Substitutions in a minibinder against a DUF2155 domain-containing protein

Our target is a DUF2155 domain-containing protein, with this sequence: MTKLASMPLVTLAWAVAPVTAQAEECVQEKAVYVDMDNAYELRFEPMESESSVSNRFKLAVRNTNIVAEGVVMRSDDQLRADGRIMFECPEGDVTGADLRACTVWQGMVYASDLKGHIRALPGEGESAADRLFLPALGPSIQKSSLWGKGKATVAPWDVLSLKGCNQ

We start from this binder: MTEEQKEAFKKMFDILKDALNEVNRIEREFGGLLDDEQRAILSRMRDSIFAAALNLLREEDKAAAQ

Structure prediction before any mutation:
Amino acid sequence: MTKLASMPLVTLAWAVAPVTAQAEECVQEKAVYVDMDNAYELRFEPMESESSVSNRFKLAVRNTNIVAEGVVMRSDDQLRADGRIMFECPEGDVTGADLRACTVWQGMVYASDLKGHIRALPGEGESAADRLFLPALGPSIQKSSLWGKGKATVAPWDVLSLKGCNQ
Amino acid sequence: MTEEQKEAFKKMFDILKDALNEVNRIEREFGGLLDDEQRAILSRMRDSIFAAALNLLREEDKAAAQ
């Protein structure tokens, strides 16, 4: 009788290799965060200029085609940054009035490690923070144009946790 | 983007960050002394700074696509 142990160890080695790729350092501009109910995804994106003082991200409402844009402006001497989430801003150049009208949320963006120690939001090329805290995110979404049937129907909590890393 | 374009965009984002920090400092230090119209001006300055940031990001995307 021929033994059928032709691939068990090799197959396990292949399975482990993809899992070990998850242990690689994730940089902030590639980080993906989710809210507690997994209703939203917040995906950081690289900036072409590689700015050290700004970050960009997309906020997606899961199970919909709805995506809002996010910008963060970092502070030089504080552990937080100013953030703004915008939805359906006009195409082309926007004015300050246009931006106010398309703002979904604005506030401070805090970052922390898994132990809850507050830290500065990492810049491009730096290891991603484990959690983000966007104060009043849920209430702000509920008062915005994101809220409603076919869009956002669940308010997130203010905390988002690192889920993964864009490749 | 060319390295020269990247450097120019970095400097423009630095300008916006510096402006925002000063607006925040004025609000923190003097906000209680301002009336509603004066505070509204600060709020509109903040809106304009973020509008410029969004416009720069959109220009960055156009340059990368070329």

Every structure and binding effect here comes from computation, and none from measurement.

When L20R and N24Y are applied to helix 1, predicted binding weakens sharply. In the parent, meaning the best design so far, L20 rests against the target's M73 and D82, and N24 hydrogen-bonds to D82. The candidate has no reliable pose, so we can only suspect that the larger side chains fit badly. We keep the parent.

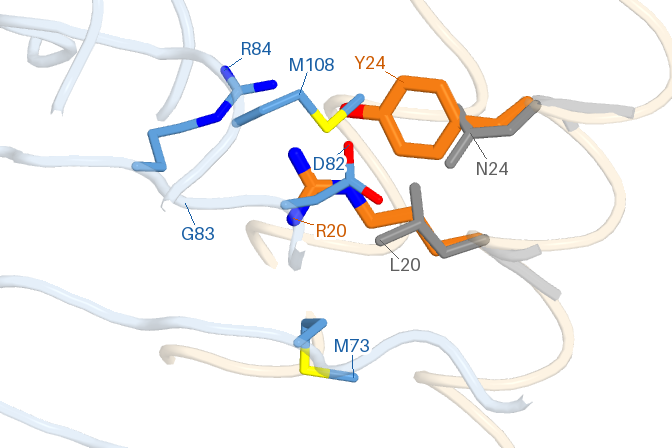
L20R and N24Y, overlaid on the parent's pose near target M73 and D82, with old side chains gray, new ones orange and target residues blue. Only one of the repeated predictions is pictured each time, with dashes for its possible hydrogen bonds; the text goes by what most predictions agree on, which may be fewer bonds.

Applied to the parent, K17I with L20R strongly disfavors binding in the model. K17 originally lies against the target's V53, but again the candidate cannot be placed with confidence. The shared L20R suggests that a charge beside the target's greasy M73 is unwelcome, though it is never tested alone.

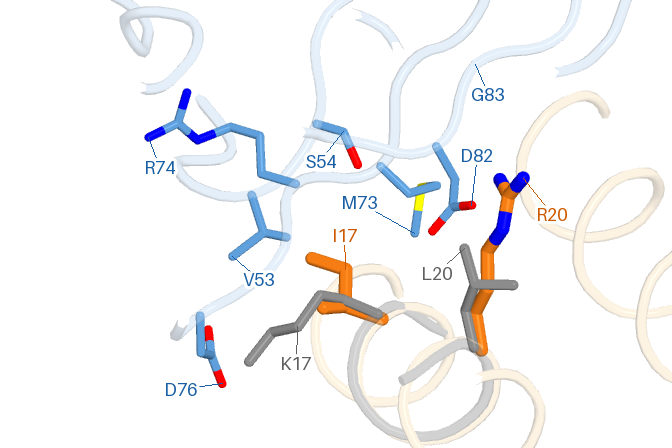
K17I and L20R, overlaid on the parent's pose near target V53, M73 and D82.

Introducing L16I, D47S and L57F greatly decreases predicted affinity. Position 16 only grazes the target's M73 either way. On helix 2, serine gives up D47's salt bridges to the target's R84 and R100, while F57 keeps target M47 but trades R56 and V71 for V53. The lost charge pairing is a plausible cause.

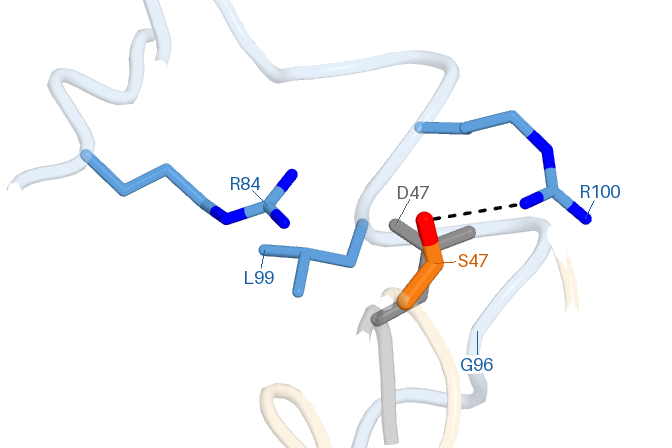
D47S beside target R84, G96 and R100.

Once F50E, L54Q and D61V are made, the modelled interaction is badly undermined. F50 covers the target's V71, M73, D82, G83, R84 and L99; glutamate offers just a salt bridge to R84. Q54 leaves target C89, V94 and L99 for M86, and V61 loses the bridge to target R56. Stripping the nonpolar center probably costs more than the new bridge returns.

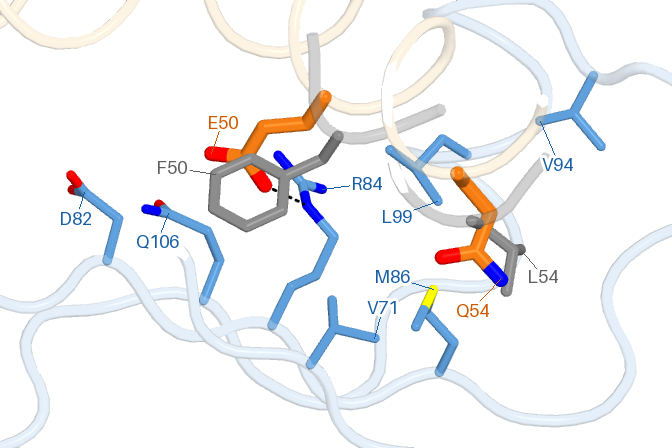
F50E and L54Q among target V71, R84, M86, V94 and L99.

With R44K and A51M, binding should weaken considerably. Position 44 stays at the fringe of the target's R100. A51 sits against target V94 and T95, whereas methionine reaches C89, V94 and L99. Meanwhile the binder's S43 loses its hydrogen bond to R100 and F50 loses L99, so the added bulk may displace its neighbors.

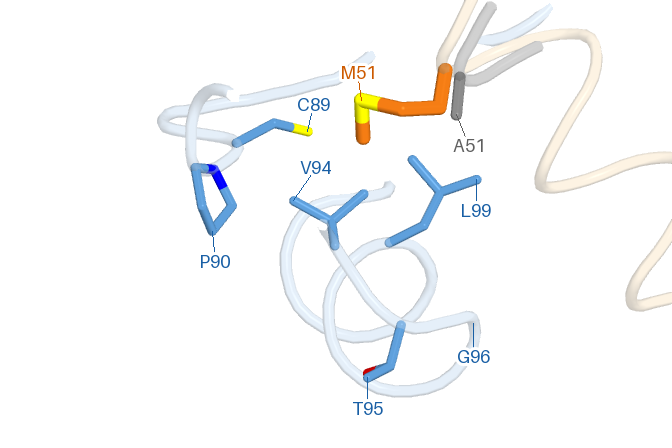
A51M beside target C89, V94, T95 and L99.

The pair K10T and F50I is predicted to disfavor binding. Threonine drops K10's contacts with the target's S49 and E50, and I50 retains only target M73 and L99. A compact, branched side chain apparently cannot cover what the flat ring does.

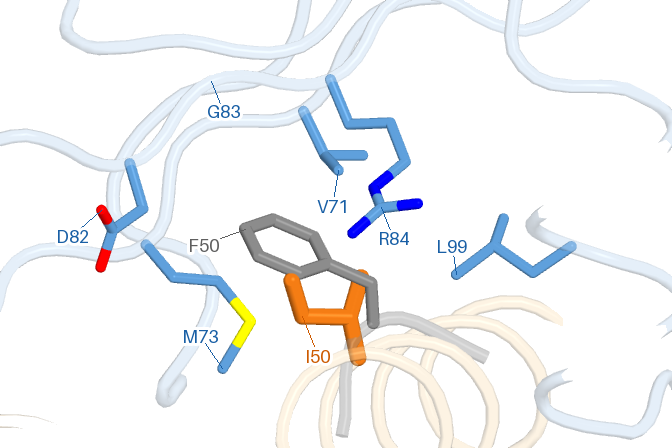
F50I among target V71, M73, R84 and L99.

Introducing M1Y and K10Q lowers the computed affinity. At the binder's tip, tyrosine loses M1's contact with the target's E48, and Q10 merely brushes target E50 and S51. The binder's K6 also loses its salt bridge to E50. This acidic loop may prefer a positive partner at position 10.

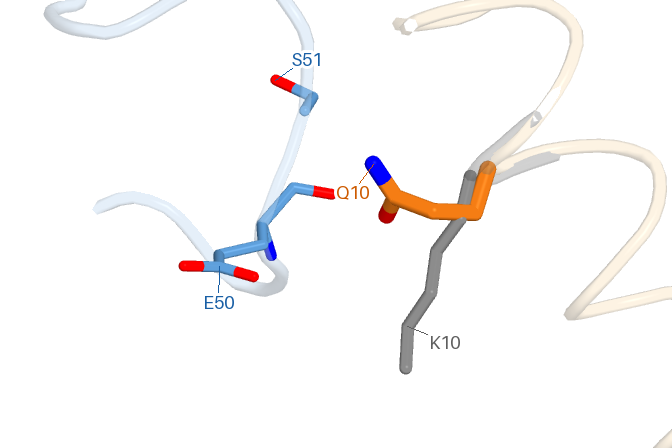
K10Q near target E50 and S51, with the old binder overlaid on the new pose.

Once L57A and E60A are made, the predicted interaction is weaker. L57 nestles against the target's M47, R56 and V71, and E60 hydrogen-bonds to the backbone of target E48 and S49 and to the serine itself. Neither alanine holds a lasting contact, presumably because both are too short.

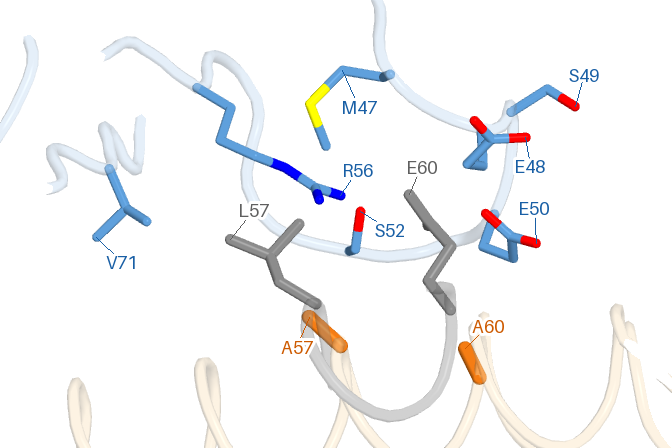
L57A and E60A near target M47, E48, S49, R56 and V71.

When F50L and A53I are applied, the binder's hold should loosen. Leucine only skims the target's M73, R84 and L99, and position 53 stays in marginal contact despite growing. Nonpolar character alone seems insufficient to replace F50.

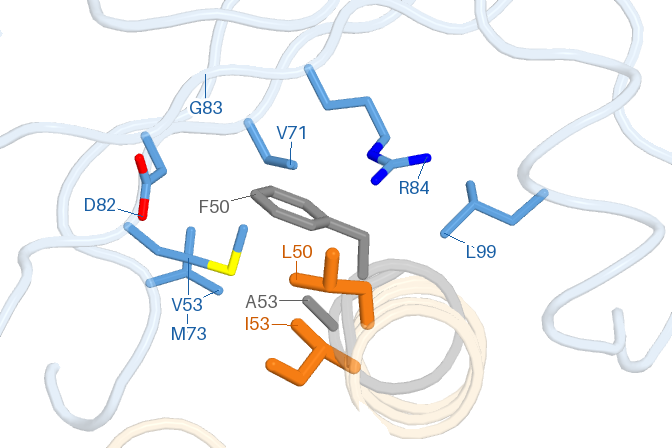
F50L and A53I near target V53, M73, R84 and L99.

Together, A51K and L54F disfavor binding in the model. K51 gains a salt bridge to the target's D93, and F54 moves onto target E69, G70, V71, R84 and M86. But the binder's S43 loses its hydrogen bond to target R100, and D47 its packing against G96 and R100. The new contacts may come at the expense of the helix's seating.

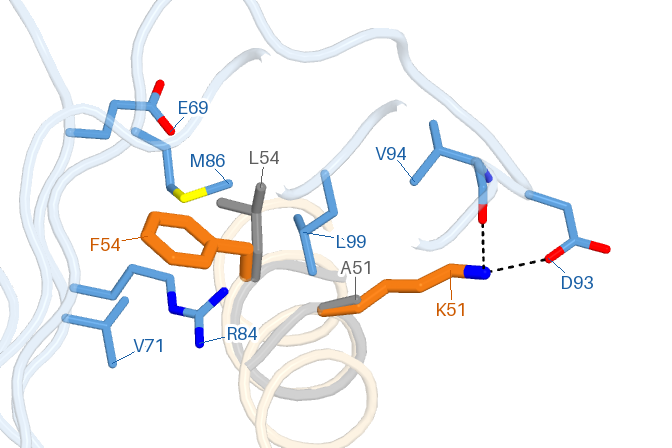
A51K and L54F among target E69, V71, M86, D93 and V94.

Introducing D47Y and A51W cuts predicted affinity steeply. Y47 hydrogen-bonds to the target's Q106, and W51 to the backbone of target P90, and both rings find surface to lean on. Yet the salt bridges to target R84 and R100 are gone, and the extra bulk does not appear to compensate. The parent still stands.

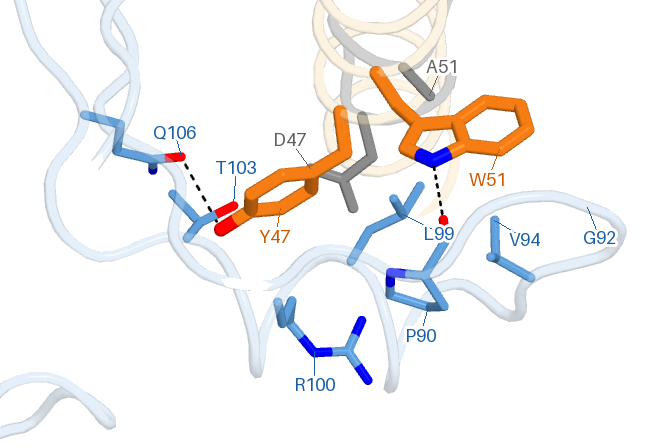
D47Y and A51W near target P90, V94, R100 and Q106.

Once R44V and E60D are made, the modelled interaction suffers. Position 44 remains peripheral, and D60 preserves the hydrogen bonds to the target's E48 and S49. Both position 60 and the binder's K10 lose packing against S49, but such small changes do not clearly explain the result.

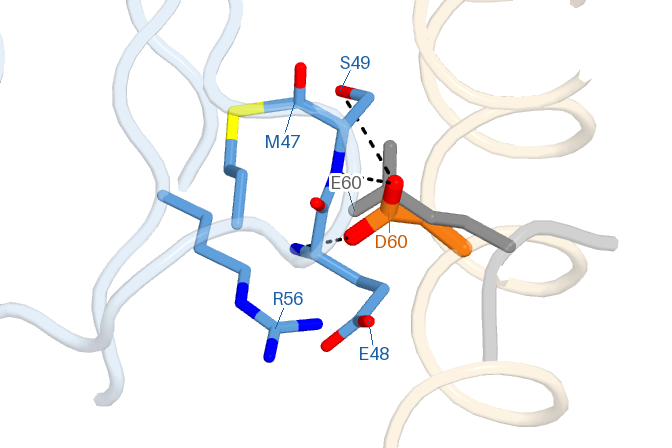
E60D beside target E48 and S49.

With F13Y, N55Y and E60S, contact with the target should weaken. F13 lies against target M47, S51 and S54, while tyrosine touches S51 and S52. Y55 gives up N55's hydrogen bond to the backbone of target V94, and S60 falls out of steady contact. Any of these losses could contribute.

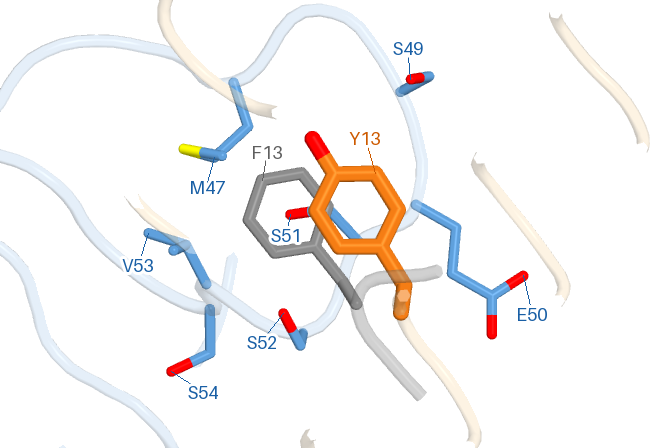
F13Y among target M47, S51, S52 and S54.

Applied to the parent, S43D, D47W and A51I heavily disfavor predicted binding. D43 loses the hydrogen bond to the target's R100, W47 forfeits the salt bridges to R84 and R100, and I51 shifts from target V94 and T95 to L99. The binder's L20 and N24 also leave target D82, suggesting that the disturbance reaches the other helix.

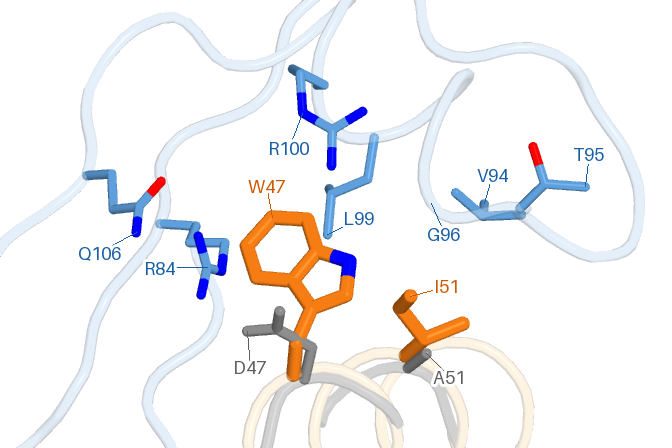
D47W and A51I near target R84, V94, L99 and R100, with the old binder overlaid on the new pose.

Introducing K10R and L16F leaves the computed affinity about unchanged. Arginine keeps the positive charge and the contacts with the target's S49 and E50, adding S51 and a hydrogen bond to the S49 backbone. F16 scarcely meets target M73, just as leucine did. The pair is tolerated, but we do not carry it forward.

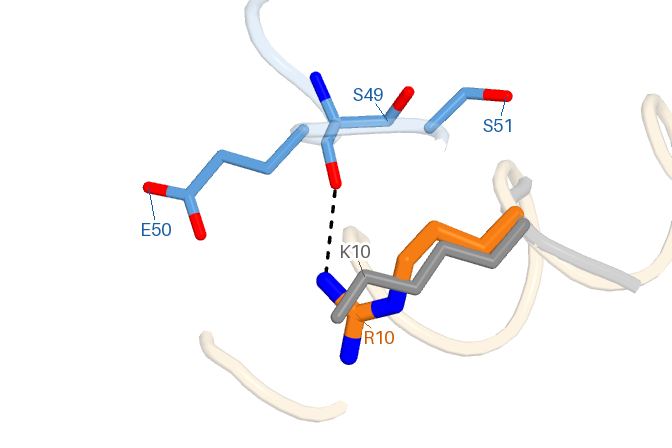
K10R beside target S49, E50 and S51.

Once N21T, S48D and L57I are made, the predicted interaction is strengthened. N21 only grazes the target, whereas threonine settles against target D76 and hydrogen-bonds to its backbone. D48 remains marginal, near target G96, and I57 keeps leucine's partners, M47, R56 and V71. The binder's R58 also gains a salt bridge to target E69. T21 is an attractive explanation, though nothing isolates it. This candidate becomes the parent.

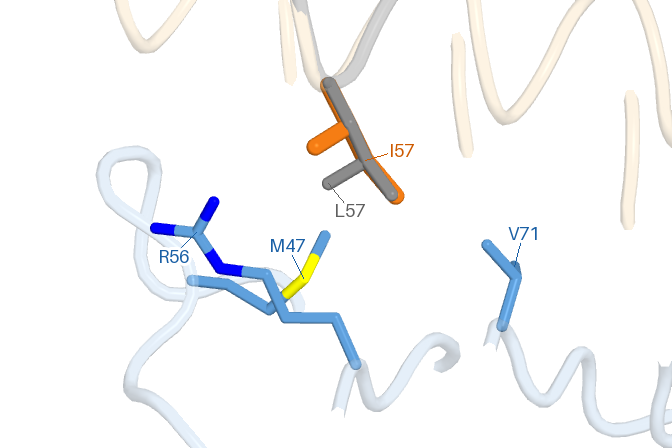
L57I against target M47, R56 and V71.

When F13R, T21N and F50R are applied to this new parent, binding should weaken drastically. No dependable pose emerges. The substitutions undo the threonine at target D76 and replace rings near target M47 and M73 with charges. R50 would also face the target's R84, so repulsion may contribute. We discard this candidate.

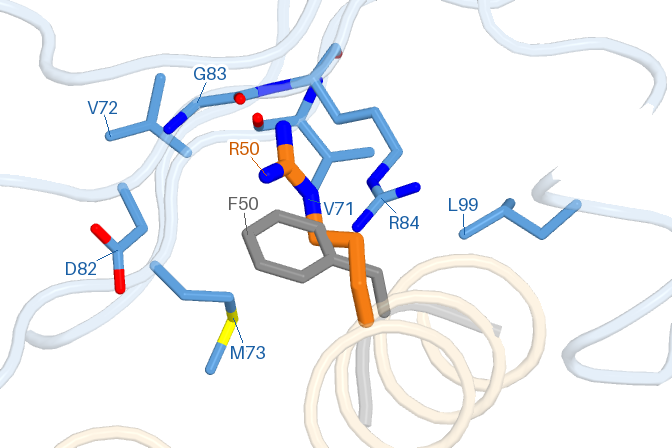
F50R, overlaid on the parent's pose near target V71, M73 and R84.

The combination of G31A and L54R is predicted to favor binding. Position 31 has no stable target contact either way, although alanine generally suits a helix better than glycine. In this parent, L54 rests only on the target's C89. Arginine keeps that, adds V94, hydrogen-bonds to the G92 backbone and forms a salt bridge with E69. The binder's R58 gives up its own bridge to E69 and its hydrogen bond to target P90. Arginine's long stem and charged tip seem to suit this mixed patch, though G31A may share the credit. We keep both.

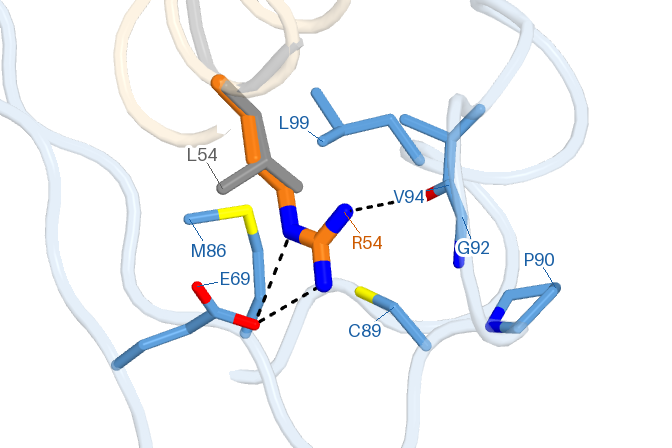
L54R among target E69, C89, G92 and V94.

That gives us the best design overall, with N21T, G31A, S48D, L54R and L57I, a confidently modelled interface and better predicted binding than the start: MTEEQKEAFKKMFDILKDALTEVNRIEREFAGLLDDEQRAILSRMRDDIFAAARNLIREEDKAAAQ

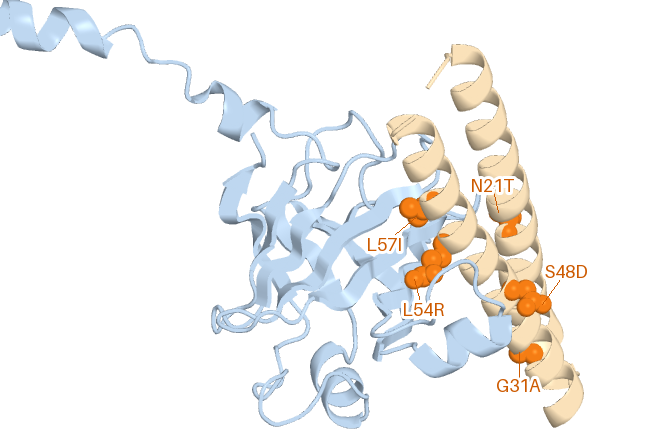
The final complex, with the target pale blue, the binder pale orange and the side chains that differ from the start as orange spheres.

So what does this target want? Since the substitutions came in groups, our lessons are inferences. At the center, the predictions favor phenylalanine at binder position 50, over the target's V71, M73 and R84, and aspartate at 47, between target R84 and R100. They favor a small residue at 51, arginine at 54 to reach target E69, and leucine or isoleucine at 57.

Around that center, they favor a positive side chain at binder position 10, phenylalanine at 13 and leucine at 20. The preferred polar contacts are T21 to the target's D76, N24 to D82, S43 to R100, N55 to V94, E60 to the E48 and S49 loop, and D61 to R56.

They disfavor charges at binder positions 13, 20 and 50, removing the acid at 47, enlarging 51 and shortening 60. Above all, they caution against adding bulk that wins new contacts while dislodging the existing ones.